User: The target is interleukin-1 from Carnivora: MSFLEDSSVKMESEDQEGDEPQCCSEDLDRSPLEPDMSLTSQSSPYSMNKPQTGEVSDLNQQVWILQDQTIVTVPRTDSVTPVTVTVVPCKYPEYLEQGRGIPIYMGIENPEMCLSCEDIGGQPTLQLKEEEILDLYNEVAPVEPFLFYHSKDGRTSTFESVAFPGWFIASSEIRHPLFLTSDLGGKNNVNFNLSINA

The starting design is a 90-residue minibinder: QKSLSYSEISRKVEGLSPKGRLAFLKELLELIKRLRKKLKGTKEEPLLKRIENIVERFIKEVKKNPNYKSKRFARVYIFAYYRYGKIANQ

How does it sit?

Model: The structures and outcomes here are all computed, and none comes from an assay. The binder's first helix meets target Glu118, Lys129, Glu131, Pro145 and Phe146, and its second touches target Phe3. The third and fourth lie against target Tyr92, Tyr95 and the loop from Glu139 to Pro142.

User: What does binder Ser7 to Ala do? The serine hydrogen-bonds to target Glu118 and Lys129.

Model: The candidate ranks lower. Only a backbone bond to Glu118 survives, so the missing hydroxyl probably explains the loss.

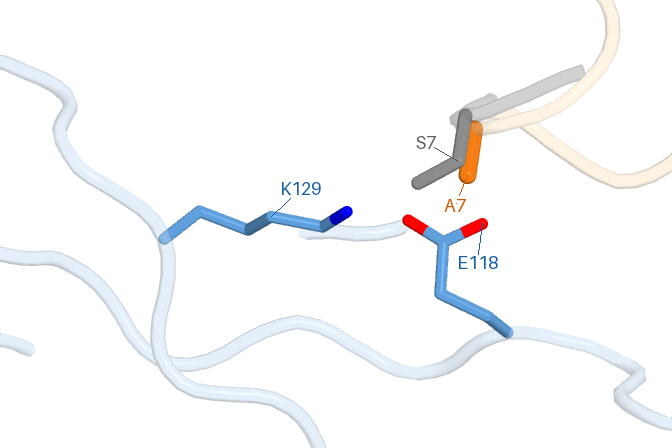
Ser7 to Ala beside target Glu118 and Lys129, with the old side chain gray, the new orange and target residues blue. The close-ups each come from a single predicted structure, whose polar contacts are dashed; the text counts only contacts that most of the models share.

User: And binder Arg83 to Gln? The arginine rests against target Tyr95 and hydrogen-bonds to its backbone.

Model: Predicted binding is weaker. Glutamine keeps the bond but loses the packing, and the binder sits differently. Arginine's long side chain seems to supply both.

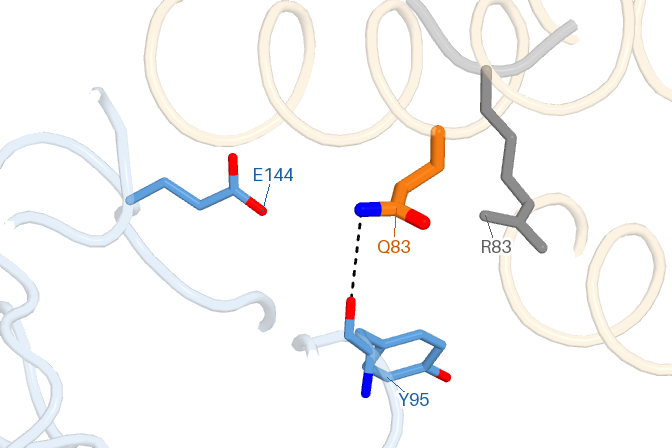
Arg83 to Gln, with target Tyr95 and Glu144.

User: What about binder Lys26 to Leu with Arg72 to Lys? Lys26 has no lasting contact, while Arg72 packs and forms a salt bridge with target Glu139.

Model: The modelled interaction gets much weaker. Yet Lys72 keeps both contacts, and Leu26 makes none. Binder Lys71 loses a hydrogen bond to the backbone of target Glu130, while Arg75 gains a salt bridge to target Asp135. These changes don't explain the drop, and neither edit can be singled out.

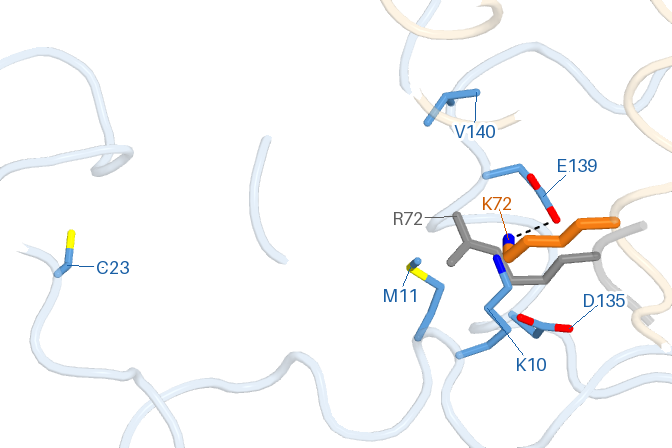
Arg72 to Lys, with target residues including Asp135, Glu139 and Val140.

User: Binder Leu47 nestles against target Tyr95 and Ala141. What comes of Leu47 to Tyr?

Model: It ranks far lower. Tyrosine keeps Tyr95 but loses Ala141, and binder Lys43 loses its backbone bond to Tyr95. Despite new contacts elsewhere, the ring appears too bulky for this spot.

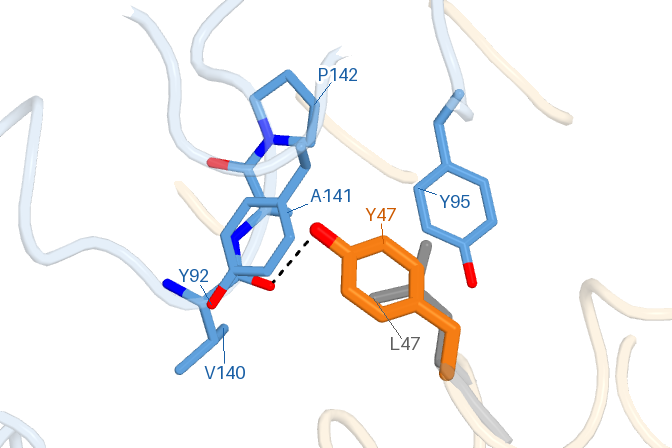
Leu47 to Tyr, with target Tyr92, Tyr95 and Val140 to Pro142.

User: How does binder Ala23 to Lys fare? The alanine has no regular target contact.

Model: Predicted binding is about the same. Lysine finds no partner either, and the starting design remains the incumbent.

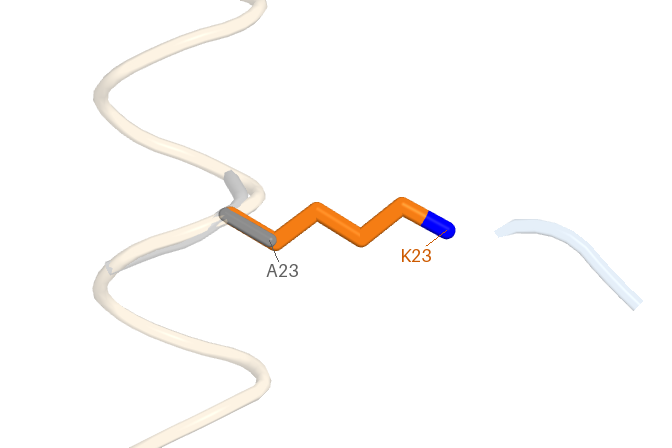
Ala23 to Lys, with no target residue near enough to draw.

User: Take binder Phe79 to Glu with Arg83 to Lys. Phe79 lies against target Ala141 and Pro142, and Arg83 against target Tyr95.

Model: This candidate ranks much lower, with no reliable placement on the target. A charge against nonpolar residues is plausibly costly, but the two edits cannot be separated.

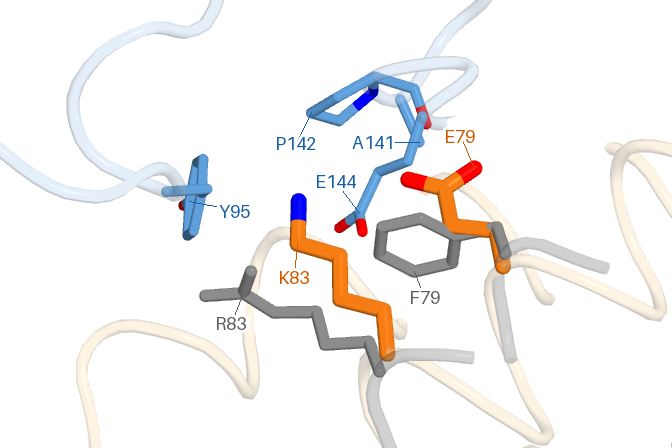
Phe79 to Glu and Arg83 to Lys on the earlier pose, with target Tyr95, Ala141, Pro142 and Glu144.

User: What about binder Lys60 to Tyr, where the lysine has no settled contact?

Model: The ranking hardly moves. Tyrosine only grazes target Leu33, and packing gained and lost elsewhere may cancel out.

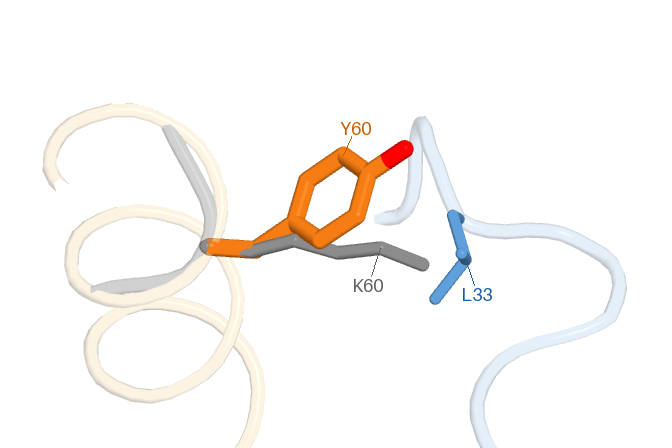
Lys60 to Tyr near target Leu33.

User: Binder Arg75 forms salt bridges with target Glu131 and Glu139. What does Arg75 to Tyr do?

Model: The modelled interaction gets stronger, and this becomes the incumbent. Tyrosine hydrogen-bonds to Glu131 and packs against target Leu136, Glu139 and Val143. Binder Phe79 also gains contact with Glu139 and Val143, and Tyr82 with target Pro145. A ring that covers nonpolar surface while keeping a polar tip seems worth more than the salt bridges.

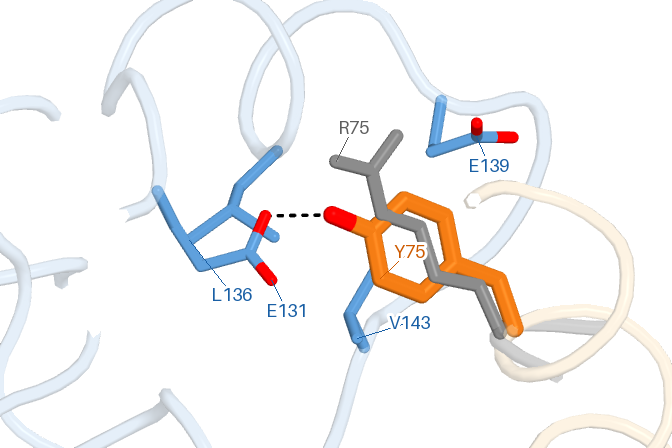
Arg75 to Tyr, with target Glu131, Leu136, Glu139 and Val143.

User: And binder Phe79 to Asp? The ring now touches target Glu139, Ala141, Pro142 and Val143.

Model: Predicted binding is far weaker, and no trustworthy pose emerges. Aspartate probably cannot cover the nonpolar patch, and it brings a negative charge near Glu139. That also fits the earlier candidate carrying glutamate here.

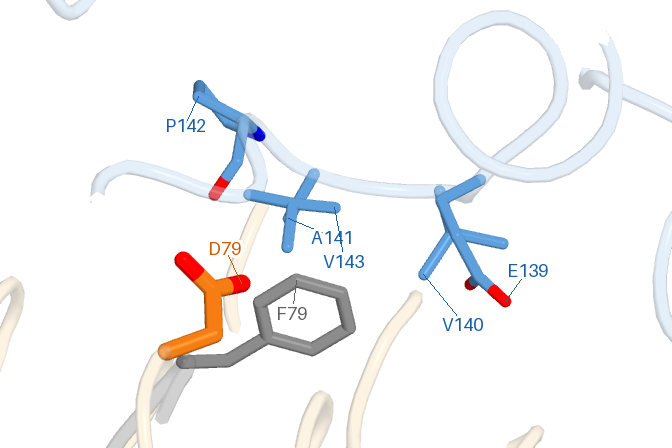
Phe79 to Asp on the earlier pose, with target Glu139 to Val143.

User: Binder Gly15 holds no contact with the target. How does Gly15 to Lys do?

Model: It ranks higher and is carried forward. Lysine has no lasting contact either. Binder Phe79 gains target Val140, while Tyr82 loses target Ala163 and Arg83 loses a salt bridge to target Glu144. The contacts offer no clear explanation, though replacing glycine may steady the first helix.

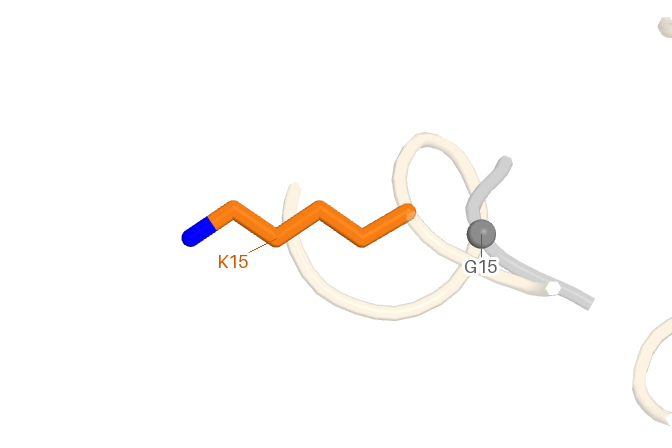
Gly15 to Lys, with no target residue within drawing range.

User: What about binder Arg83 to Tyr? The arginine still packs and hydrogen-bonds at target Tyr95.

Model: The modelled interaction gets much weaker. The new ring merely brushes Tyr95, the bond is gone, and binder Phe79 loses target Val140. As with glutamine, the replacement apparently cannot do both of arginine's jobs.

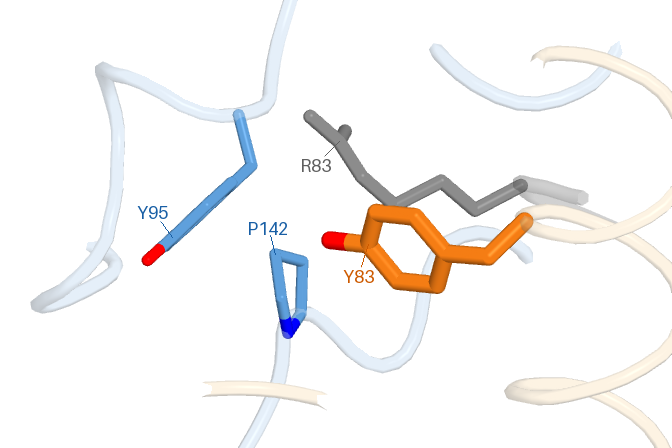
Arg83 to Tyr, with target Tyr95 and Pro142.

User: And binder Leu28 to Gln? The leucine has no consistent target contact.

Model: Predicted binding is essentially unchanged. Glutamine just skims target Phe3, and binder Tyr6 loses packing against target Glu118. The incumbent stays.

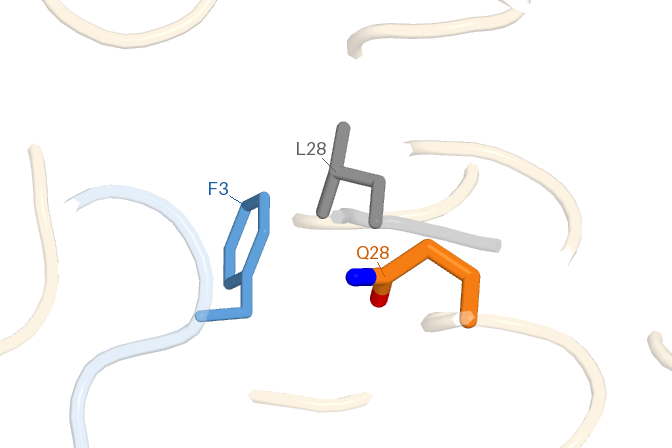
Leu28 to Gln near target Phe3.

User: What happens with binder Ser3 to Arg plus Glu61 to Lys? Neither original residue has a stable contact.

Model: The pair ranks higher and joins the incumbent. Arg3 hydrogen-bonds to the backbone of target Ala163, while Lys61 finds no regular partner. The new bond may help, as may extra positive charge facing an acidic target, but neither edit is tested alone.

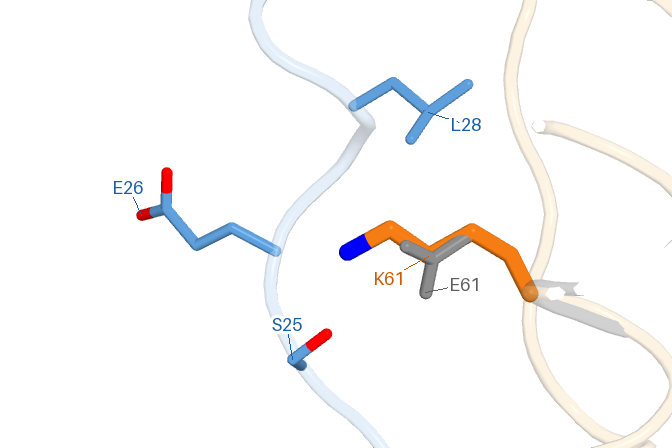
Glu61 to Lys, with target Ser25, Glu26 and Leu28.

User: Binder Tyr81 leans on target Met1 and hydrogen-bonds to its backbone. What about Tyr81 to Phe?

Model: The candidate ranks about level and is not kept. Phenylalanine loses both contacts and binder Phe24 leaves target Phe3, while binder Ser5 gains a hydrogen bond to target Glu118. The hold on Met1 seems dispensable, or is offset.

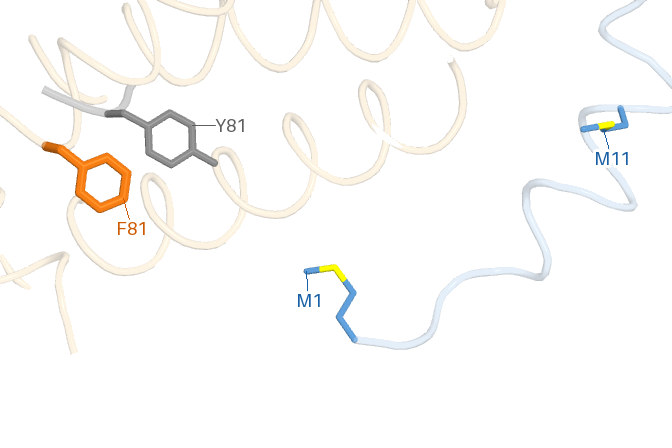
Tyr81 to Phe, with target Met1 and Met11.

User: And binder Glu27 to Arg with Ile78 to Val? They touch target Met1 and Pro145, respectively.

Model: Predicted binding is weaker. Arg27 lies against target Phe3 and Val78 keeps Pro145, but binder Phe79 loses target Glu139, Val140 and Val143. That loss may outweigh packing gained elsewhere, though which edit causes it is unresolved.

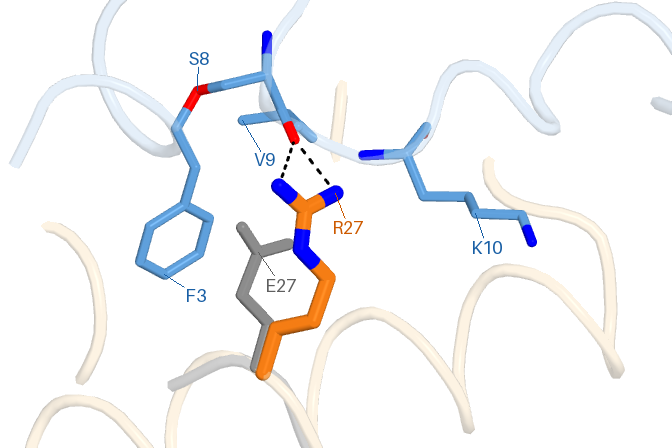
Glu27 to Arg, with target Phe3, Ser8, Val9 and Lys10.

User: What does binder Val55 to Ile do? The valine makes no sustained target contact.

Model: The modelled interaction stays about as strong. Isoleucine doesn't engage the target either, so the incumbent stands.

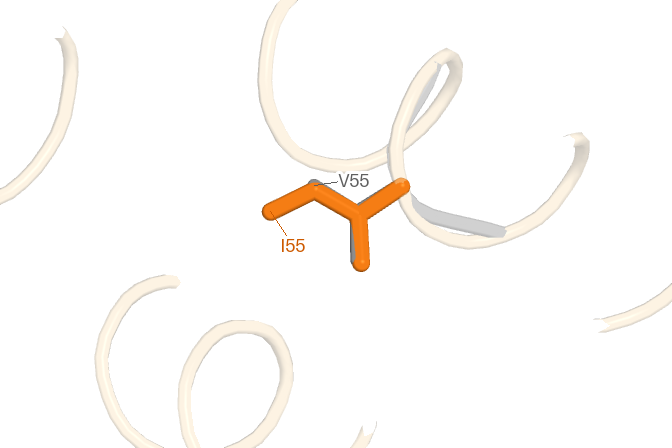
Val55 to Ile, with no target residue close enough to show.

User: Which design is best overall, and what does this target want?

Model: The best carries Arg75 to Tyr, Gly15 to Lys, Ser3 to Arg and Glu61 to Lys. It ranks far higher than the start, with a confidently predicted interface.

Its sequence is: QKRLSYSEISRKVEKLSPKGRLAFLKELLELIKRLRKKLKGTKEEPLLKRIENIVERFIKKVKKNPNYKSKRFAYVYIFAYYRYGKIANQ

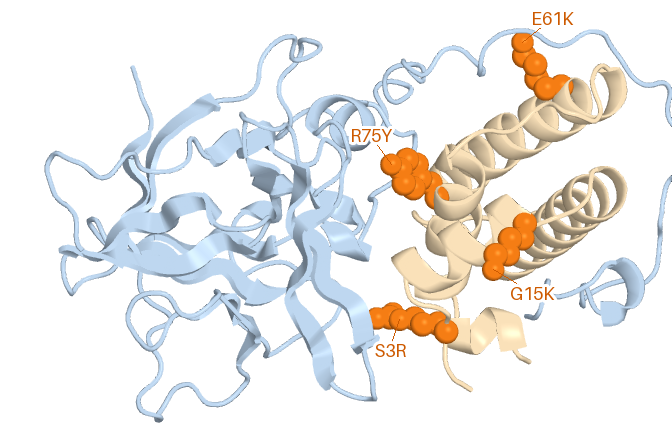
The whole final complex, with the target pale blue, the binder pale orange and side chains that differ from the start as orange spheres.

The predictions favor aromatic cover over the target's Leu136 to Val143 stretch: binder Phe79 on the mostly nonpolar loop, and Tyr75 beside it, also bonding to target Glu131. At target Tyr95 they favor a compact hydrophobic Leu47 and a long Arg83 that both packs and hydrogen-bonds. Binder Ser7 supplies a hydroxyl for target Glu118 and Lys129.

Binder Lys63, Lys71 and Arg72 form salt bridges with target acids, though none is tested alone. Lys15 and the Arg3 and Lys61 pair are favored for less certain reasons, while the edits at binder positions 23, 28, 55, 60 and 81 matter little. The predictions argue against an acid at binder position 79, a bulky ring at 47, glutamine or tyrosine at 83, and losing the hydroxyl at 7.